# Editing a nanobody against a YwqK family antitoxin

The surface this nanobody covers is a patch of strands and neighbouring loops on a YwqK family antitoxin from Myxococcia, where hydrophobic side chains lie among charged ones.

Target sequence: MARWLSLLALAALIGCDKDCPPGTTLFKGRDKLVGRHVEVCARNGSIGRHGLYKEFYDSAGKHLARKGEYKEDQPFGLFVTYDAKGKVDAVECFDATGKRVWKDGKAKDETAGGRACL

Starting nanobody: DVQLVESGGGSVQAGGSLRLSCAASGKTSSLAAMGWFRQAPGKEREGVAAGSRYNIIVYYADSVKGRFTVSLDNAENTVYLQMNSLKPEDTALYYCAALKRRTGNLDSASSYNYWGQGTQVTVSS

Folding the sequences together gives this model.
């Protein structure tokens, strides 16, 4: 009983897709190069992306198209792509140097079936 | 190998607006960000506003947030500063600056590789 409530509290806290890491700031707006509404964290006072990244199909930010994370302006870890219905469409893995090390274009969930990334 | 030329400075009364422009020429494809610094008499040069050429990331000094807007036109290699609700404290020589490093600090003058000659903004009470 109490343990599952603690996990729900952790899940709510970990639902920090709206949070940027300490020392970073969240930016929202239409990115002209991507052609979509984005939300991106960057280091304070810098153009270096660091932390959360999201793209949306719509300008209101309700229909997620892609999400992932940047470290020092390099993609890092899993990037997940969604179709217009909100289902996972693809997952990509980026290593610590920002190089894509694999892509699952038939992924069914955000972890690509638990496939190791890092 | 990059030249920056500012324009749009002038004198206005408090509460007024001005729009500064800065055109870059030369090897502009190397630039990652452009922005504005200002220097009032007897003061150190301070960062005002700057923006990335690659993404939506921008910087504003606290003293200008909500009043100033920086924007970039990459096709014209031009950065703009829309200055609204001007105050006498905004009186300064405004410099355009550009930097090459994609992880450079927008608020630090030492990060910028190229500088304009400056354009005067004077706000009278």
């Amino acid at each position: 009983m109490a343990r599952w409530l603690s996990l729900l509290a952790l899940a709510a806290l970990i639902g920090c897709d709206k949070d940027c890491p300490p020392g970073t700031t969240l930016f929202k707006g239409r990115d002209k190069l991507v052609g979509r509404h984005v939300e991106v964290c960057a280091r304070n006072g810098s153009i270096g992306r660091h932390g959360l990244y999201k793209e949306f199909y719509d300008s209101a930010g309700k229909h997620l198209a892609r999400k992932g994370e940047y470290k020092e302006d390099q993609p890092f870890g899993l990037f997940v792509t969604y179709d217009a219905k909100g289902k996972v469409d693809a997952v990509e893995c980026f290593d610590a140097t920002g190089k894509r090390v694999w892509k699952d274009g038939k992924a069914k969930d955000e972890t690509a079936g638990g496939r190791a990334c890092l | 190998d990059v030249q920056l030329v500012e324009s749009g400075g002038g004198s206005v009364q408090a509460g007024g607006s001005l729009r500064l422009s800065c055109a870059a020429s030369g090897k502009t494809s190397s630039l990652a960000a452009m922005g504005w610094f200002r220097q009032a008499p007897g003061k150190e040069r301070e960062g005002v506003a700057a923006g990335s050429r690659y993404n939506i990331i921008v910087y504003y000094a606290d003293s200008v947030k909500g009043r100033f807007t920086v924007s970039l036109d990459n096709a014209e290699n031009t950065v703009y500063l829309q200055m609204n609700s001007l105050k006498p404290e905004d009186t300064a020589l405004y410099y355009c600056a550009a930097l090459k490093r994609r992880t450079g600090n927008l608020d630090s003058a030492s990060s910028y590789n190229y500088w304009g000659q400056g354009t005067q903004v004077t706000v009278s009470s």

Numbering is sequential along each chain, with no antibody scheme. At the start, the binder's CDR2 residues I56, I57 and V58 gather around F27 on the target's strands, while CDR3 meets the target loop containing G45, S46 and I47. All structures and binding effects here are computational predictions, and none is measured. Each variant is built from and compared with the template, the best design so far.

## A32P and V58E

Problem. What follows from A32P in CDR1 with V58E in CDR2?

Solution. The variant is predicted to bind far worse, and has no reliable pose. In the template, binder A32 grazes target I47 and binder V58 rests on target F27. A charge beside that aromatic ring may be costly, and proline may distort CDR1.

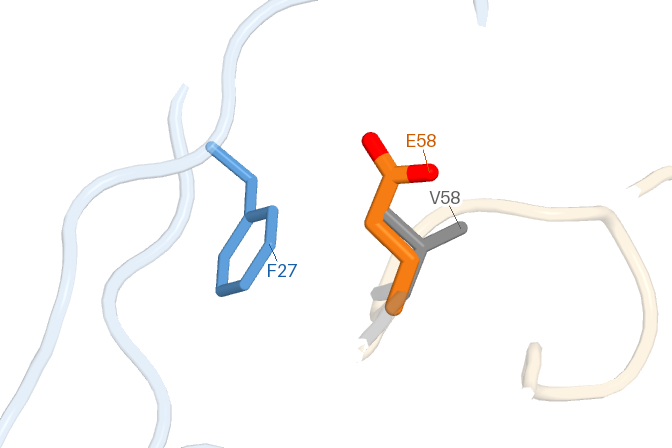
V58E beside target F27, overlaid on the template's pose, with the old side chain gray, the new one orange and target residues blue. Each close-up shows one of several predicted models, with close polar atoms joined by dashes; the text goes by what most predictions agree on, which may be fewer bonds.

## A32P and Y54S

Problem. How does A32P fare alongside Y54S in CDR2?

Solution. This is a poorer predicted binder, with uncertain placement. Binder Y54 originally only brushes target D31 and L33, as binder A32 does target I47, so lost contacts explain little. Proline's backbone restriction is a suspect, but is not tested alone.

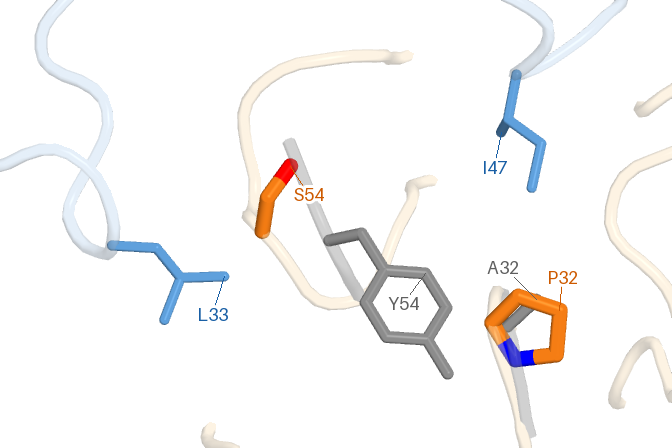
Y54S and A32P overlaid on the template's pose, with target L33 and I47.

## N55E and V58L

Problem. What do N55E and V58L, both in CDR2, do?

Solution. Predicted binding is far worse, and no dependable pose emerges. Binder N55 starts at the edge of target D31, I47 and R49, where glutamate might be repelled by the aspartate. Leucine keeps position 58 hydrophobic, but may fit target F27 less well than valine.

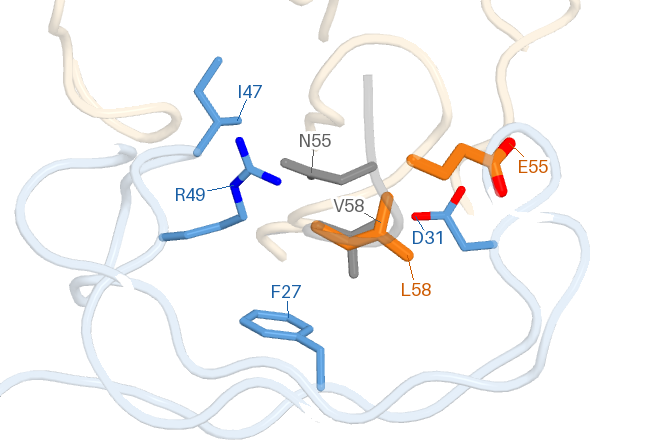
V58L and N55E overlaid on the template's pose, with target F27, D31, I47 and R49.

## Y54F and G104R

Problem. What happens when Y54F accompanies G104R in CDR3?

Solution. The result is a far poorer predicted binder that cannot be placed confidently. Y54F removes just a hydroxyl from a lightly engaged ring. Binder G104 makes a backbone hydrogen bond to target S46, a close approach that arginine may obstruct.

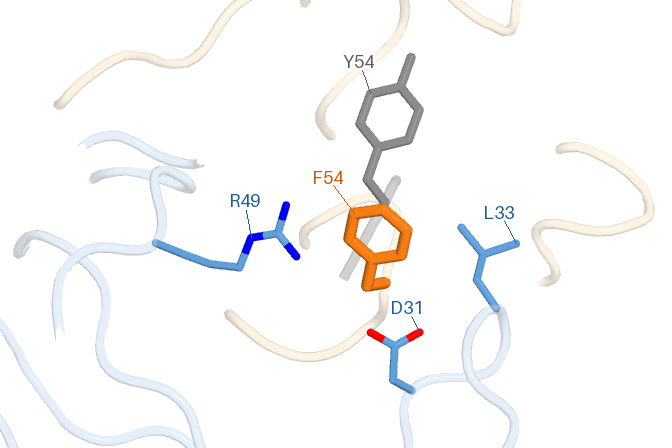
Y54F with target D31, L33 and R49.

## I56T and L106G

Problem. How does the design respond to I56T in CDR2 and L106G in CDR3?

Solution. It is predicted to bind far worse, with its pose unresolved. In the template, binder I56 lies across target F27, K28, G29, D31, V38 and V40. Binder L106 leans on target S46 and I47 and shares a backbone hydrogen bond with target G45. Polar threonine and a missing leucine side chain plausibly weaken both patches.

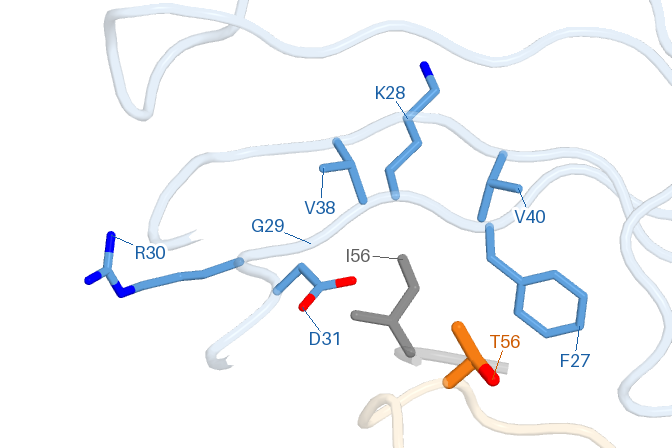
I56T overlaid on the template's pose, near target F27, V38 and V40.

## I56T and G104R

Problem. What if I56T is paired with G104R?

Solution. This variant is also predicted to bind far worse and lacks a trustworthy pose. It may disturb both the packing around target F27 and the hydrogen bond to target S46. Neither edit appears alone, so their shares are unknown.

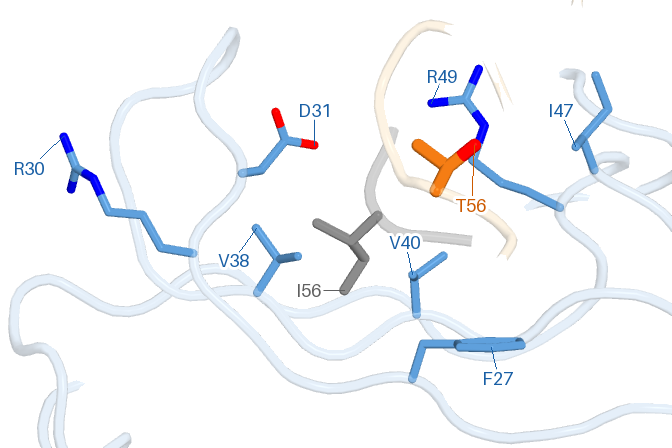
I56T overlaid on the template's pose, near target F27, V38 and I47.

## G104F and N105F

Problem. What comes of adjacent aromatic rings in CDR3, through G104F and N105F?

Solution. They give a poorer predicted binder, whose placement is doubtful. In the template, binder G104 bonds to target S46 and binder N105 skims target G45 and S46. These small target residues probably offer little for the rings to nestle into.

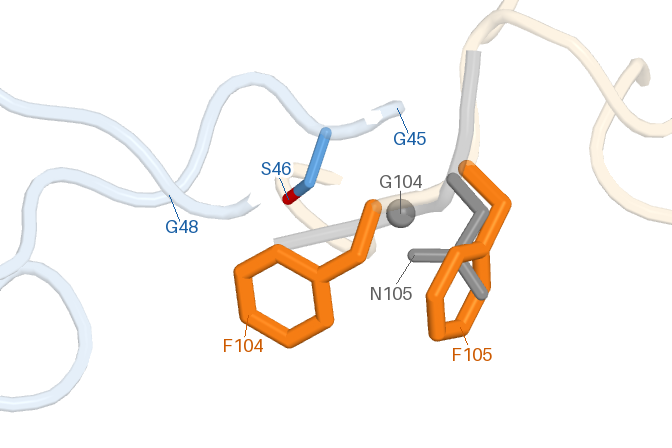
G104F and N105F with target G45, S46 and G48.

## I56V and N105K

Problem. How does I56V with N105K compare?

Solution. It is predicted to bind about as well, and the template stays. Valine, a carbon shorter but still hydrophobic, loses target V40 while keeping isoleucine's other partners. Binder K105 only grazes target N44, G45 and S46, so the interface changes little.

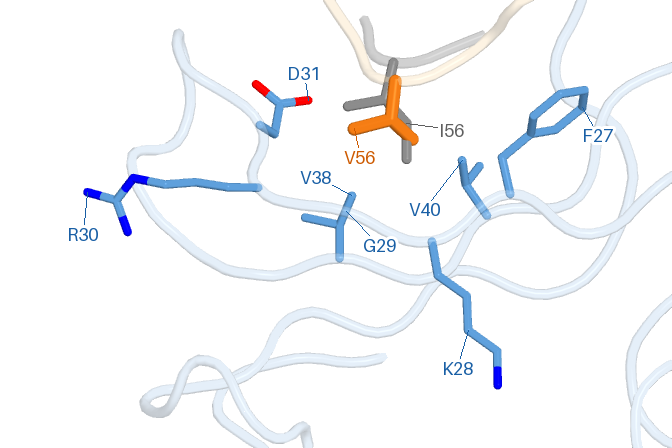
I56V with target F27, D31, V38 and V40.

## R102H and D107Q

Problem. What is the effect of replacing charged CDR3 residues through R102H and D107Q?

Solution. Predicted binding is essentially unchanged, and the edits are not kept. Binder R102 lightly touches target I47, G48 and D73, of which histidine retains only I47. Binder position 107 brushes target G45 either way. Such marginal contacts seem to tolerate these replacements.

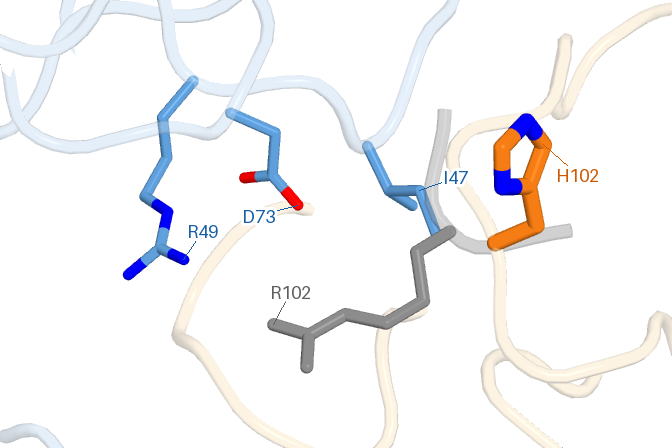
R102H with target I47, R49 and D73.

## I57D and N105P

Problem. Where do I57D in CDR2 and N105P in CDR3 lead?

Solution. They yield a far poorer predicted binder with no settled pose. Binder I57 originally sits among target F27, A42 and I47, hydrophobic neighbours unlikely to compensate aspartate for shedding water. Proline may also bend CDR3 near target G45 and S46.

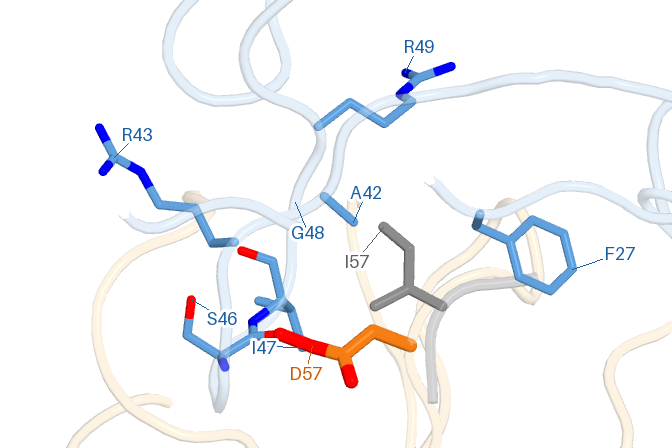
I57D with target F27, A42 and I47.

## I56W and G104Q

Problem. What happens with the larger side chains of I56W and G104Q?

Solution. The variant is predicted to bind far worse, and its position is uncertain. Tryptophan may be too bulky for isoleucine's place against target F27 and V38, while glutamine may hinder the backbone's approach to target S46. Either could be responsible.

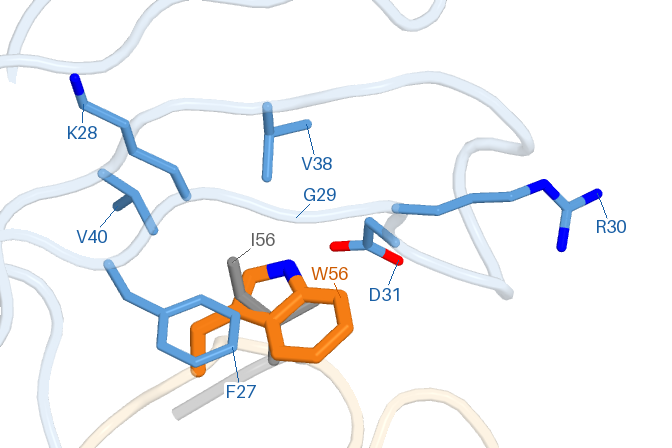
I56W with target F27, G29, V38 and V40.

## Y54S and I56V

Problem. How do Y54S and I56V behave together in CDR2?

Solution. The pair makes a better predicted binder, which becomes the template. Where tyrosine only brushes the target, binder S54 forms a backbone-to-backbone hydrogen bond with target K32. Binder V56 covers less than isoleucine, resting on target F27, D31 and V38, but binder N55 gains contact with target K32 and binder I57 with target V40.

The smaller side chains may let CDR2 settle closer. Each edit has appeared with another partner without a gain, so the credit belongs to the combination.

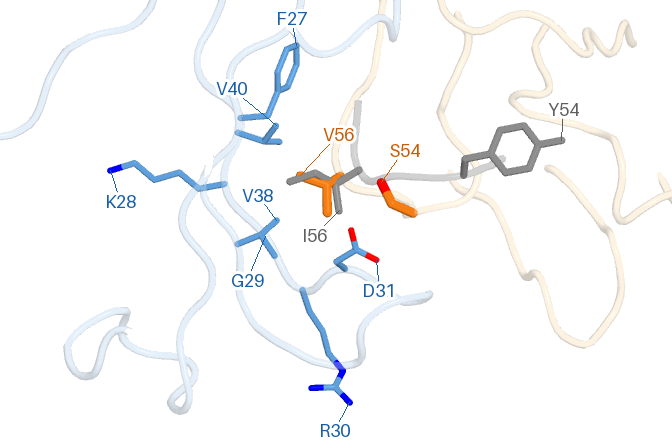
I56V and Y54S with target F27, D31, V38 and V40.

## A32K and N105K

Problem. What do the lysines of A32K in CDR1 and N105K in CDR3 change?

Solution. The variant is predicted to bind better, and both edits carry forward. Binder K32 grazes target I47 just as alanine does, and binder K105 adds a faint touch on target S46 to that on G45. These contacts do not explain the gain.

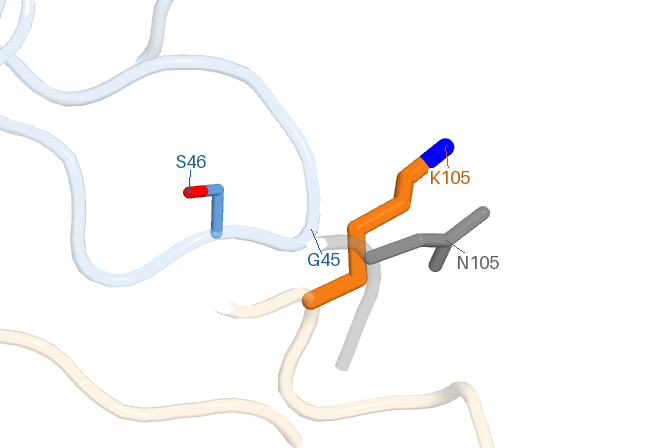
N105K with target G45 and S46.

## T103Y and D107N

Problem. How does CDR3 take T103Y with D107N?

Solution. This is a poorer predicted binder, so the template stands. Binder position 103 keeps its backbone hydrogen bond to target S46, but trades packing against target G48 for E72. Binder position 107 still skims target G45, and binder K32 now presses on target I47. Threonine may suit this loop better, though the lost charge at 107 could also matter.

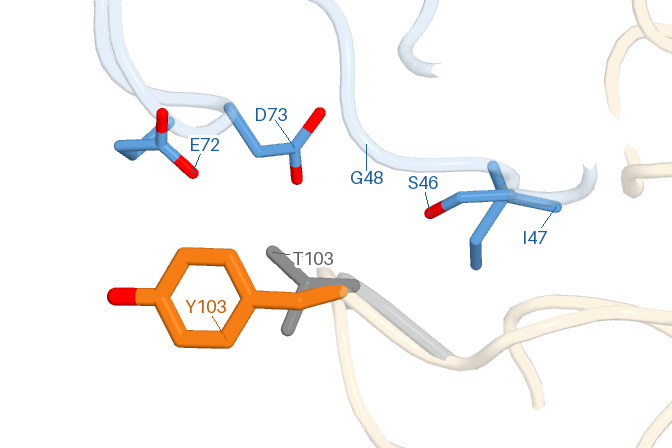
T103Y with target S46, G48 and E72.

## L31I and S111D

Problem. What results from L31I in CDR1 and S111D in CDR3?

Solution. The variant is predicted to bind better and becomes the template. Neither position has a steady target contact before or after, so contacts offer no explanation. An indirect effect on loop shape or charge is possible.

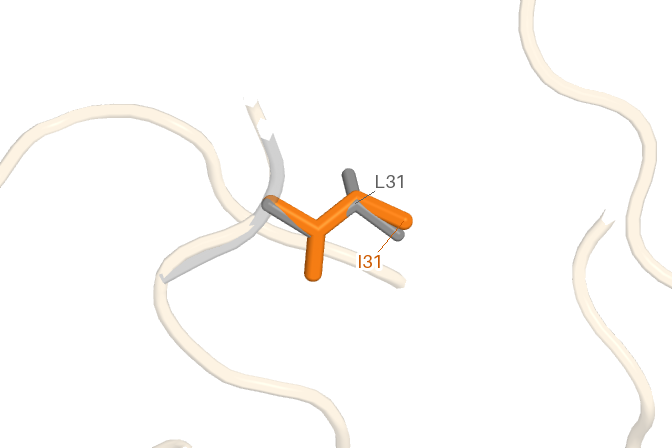
L31I, with no target residue near enough to draw.

## The final design

The best design carries L31I, A32K, Y54S, I56V, N105K and S111D. It is a far better predicted binder than the start, and its interface is modelled with confidence.

Final sequence: DVQLVESGGGSVQAGGSLRLSCAASGKTSSIKAMGWFRQAPGKEREGVAAGSRSNVIVYYADSVKGRFTVSLDNAENTVYLQMNSLKPEDTALYYCAALKRRTGKLDSASDYNYWGQGTQVTVSS

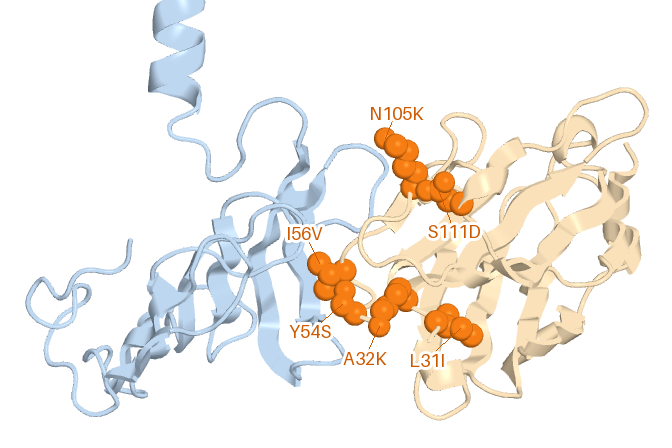
The final complex, with the target pale blue, the binder pale orange and side chains that differ from the start as orange spheres.

## What this target wants

The predictions favor modestly sized, branched hydrophobic side chains at binder V56, I57 and V58, around target F27. Target I47 is a second hub, met by binder A33, S52, I57 and L106. Serine at binder 54, paired with valine at 56, is favored and accompanies a backbone hydrogen bond to target K32, while binder R53 and N55 lie against target L33 and K32 respectively.

In CDR3, they favor keeping threonine at 103, glycine at 104 and leucine at 106, which hold the target's G45 to I47 loop through backbone hydrogen bonds. Lysines at binder 32 and 105 are favored together.

The predictions argue against acidic residues at binder 57 or 58, threonine or tryptophan at 56, bulk at 103 or 104, glycine at 106, proline at 32 or 105, and N55E with V58L. Each warning rests on paired edits, so it is firmer for the pair than for either member.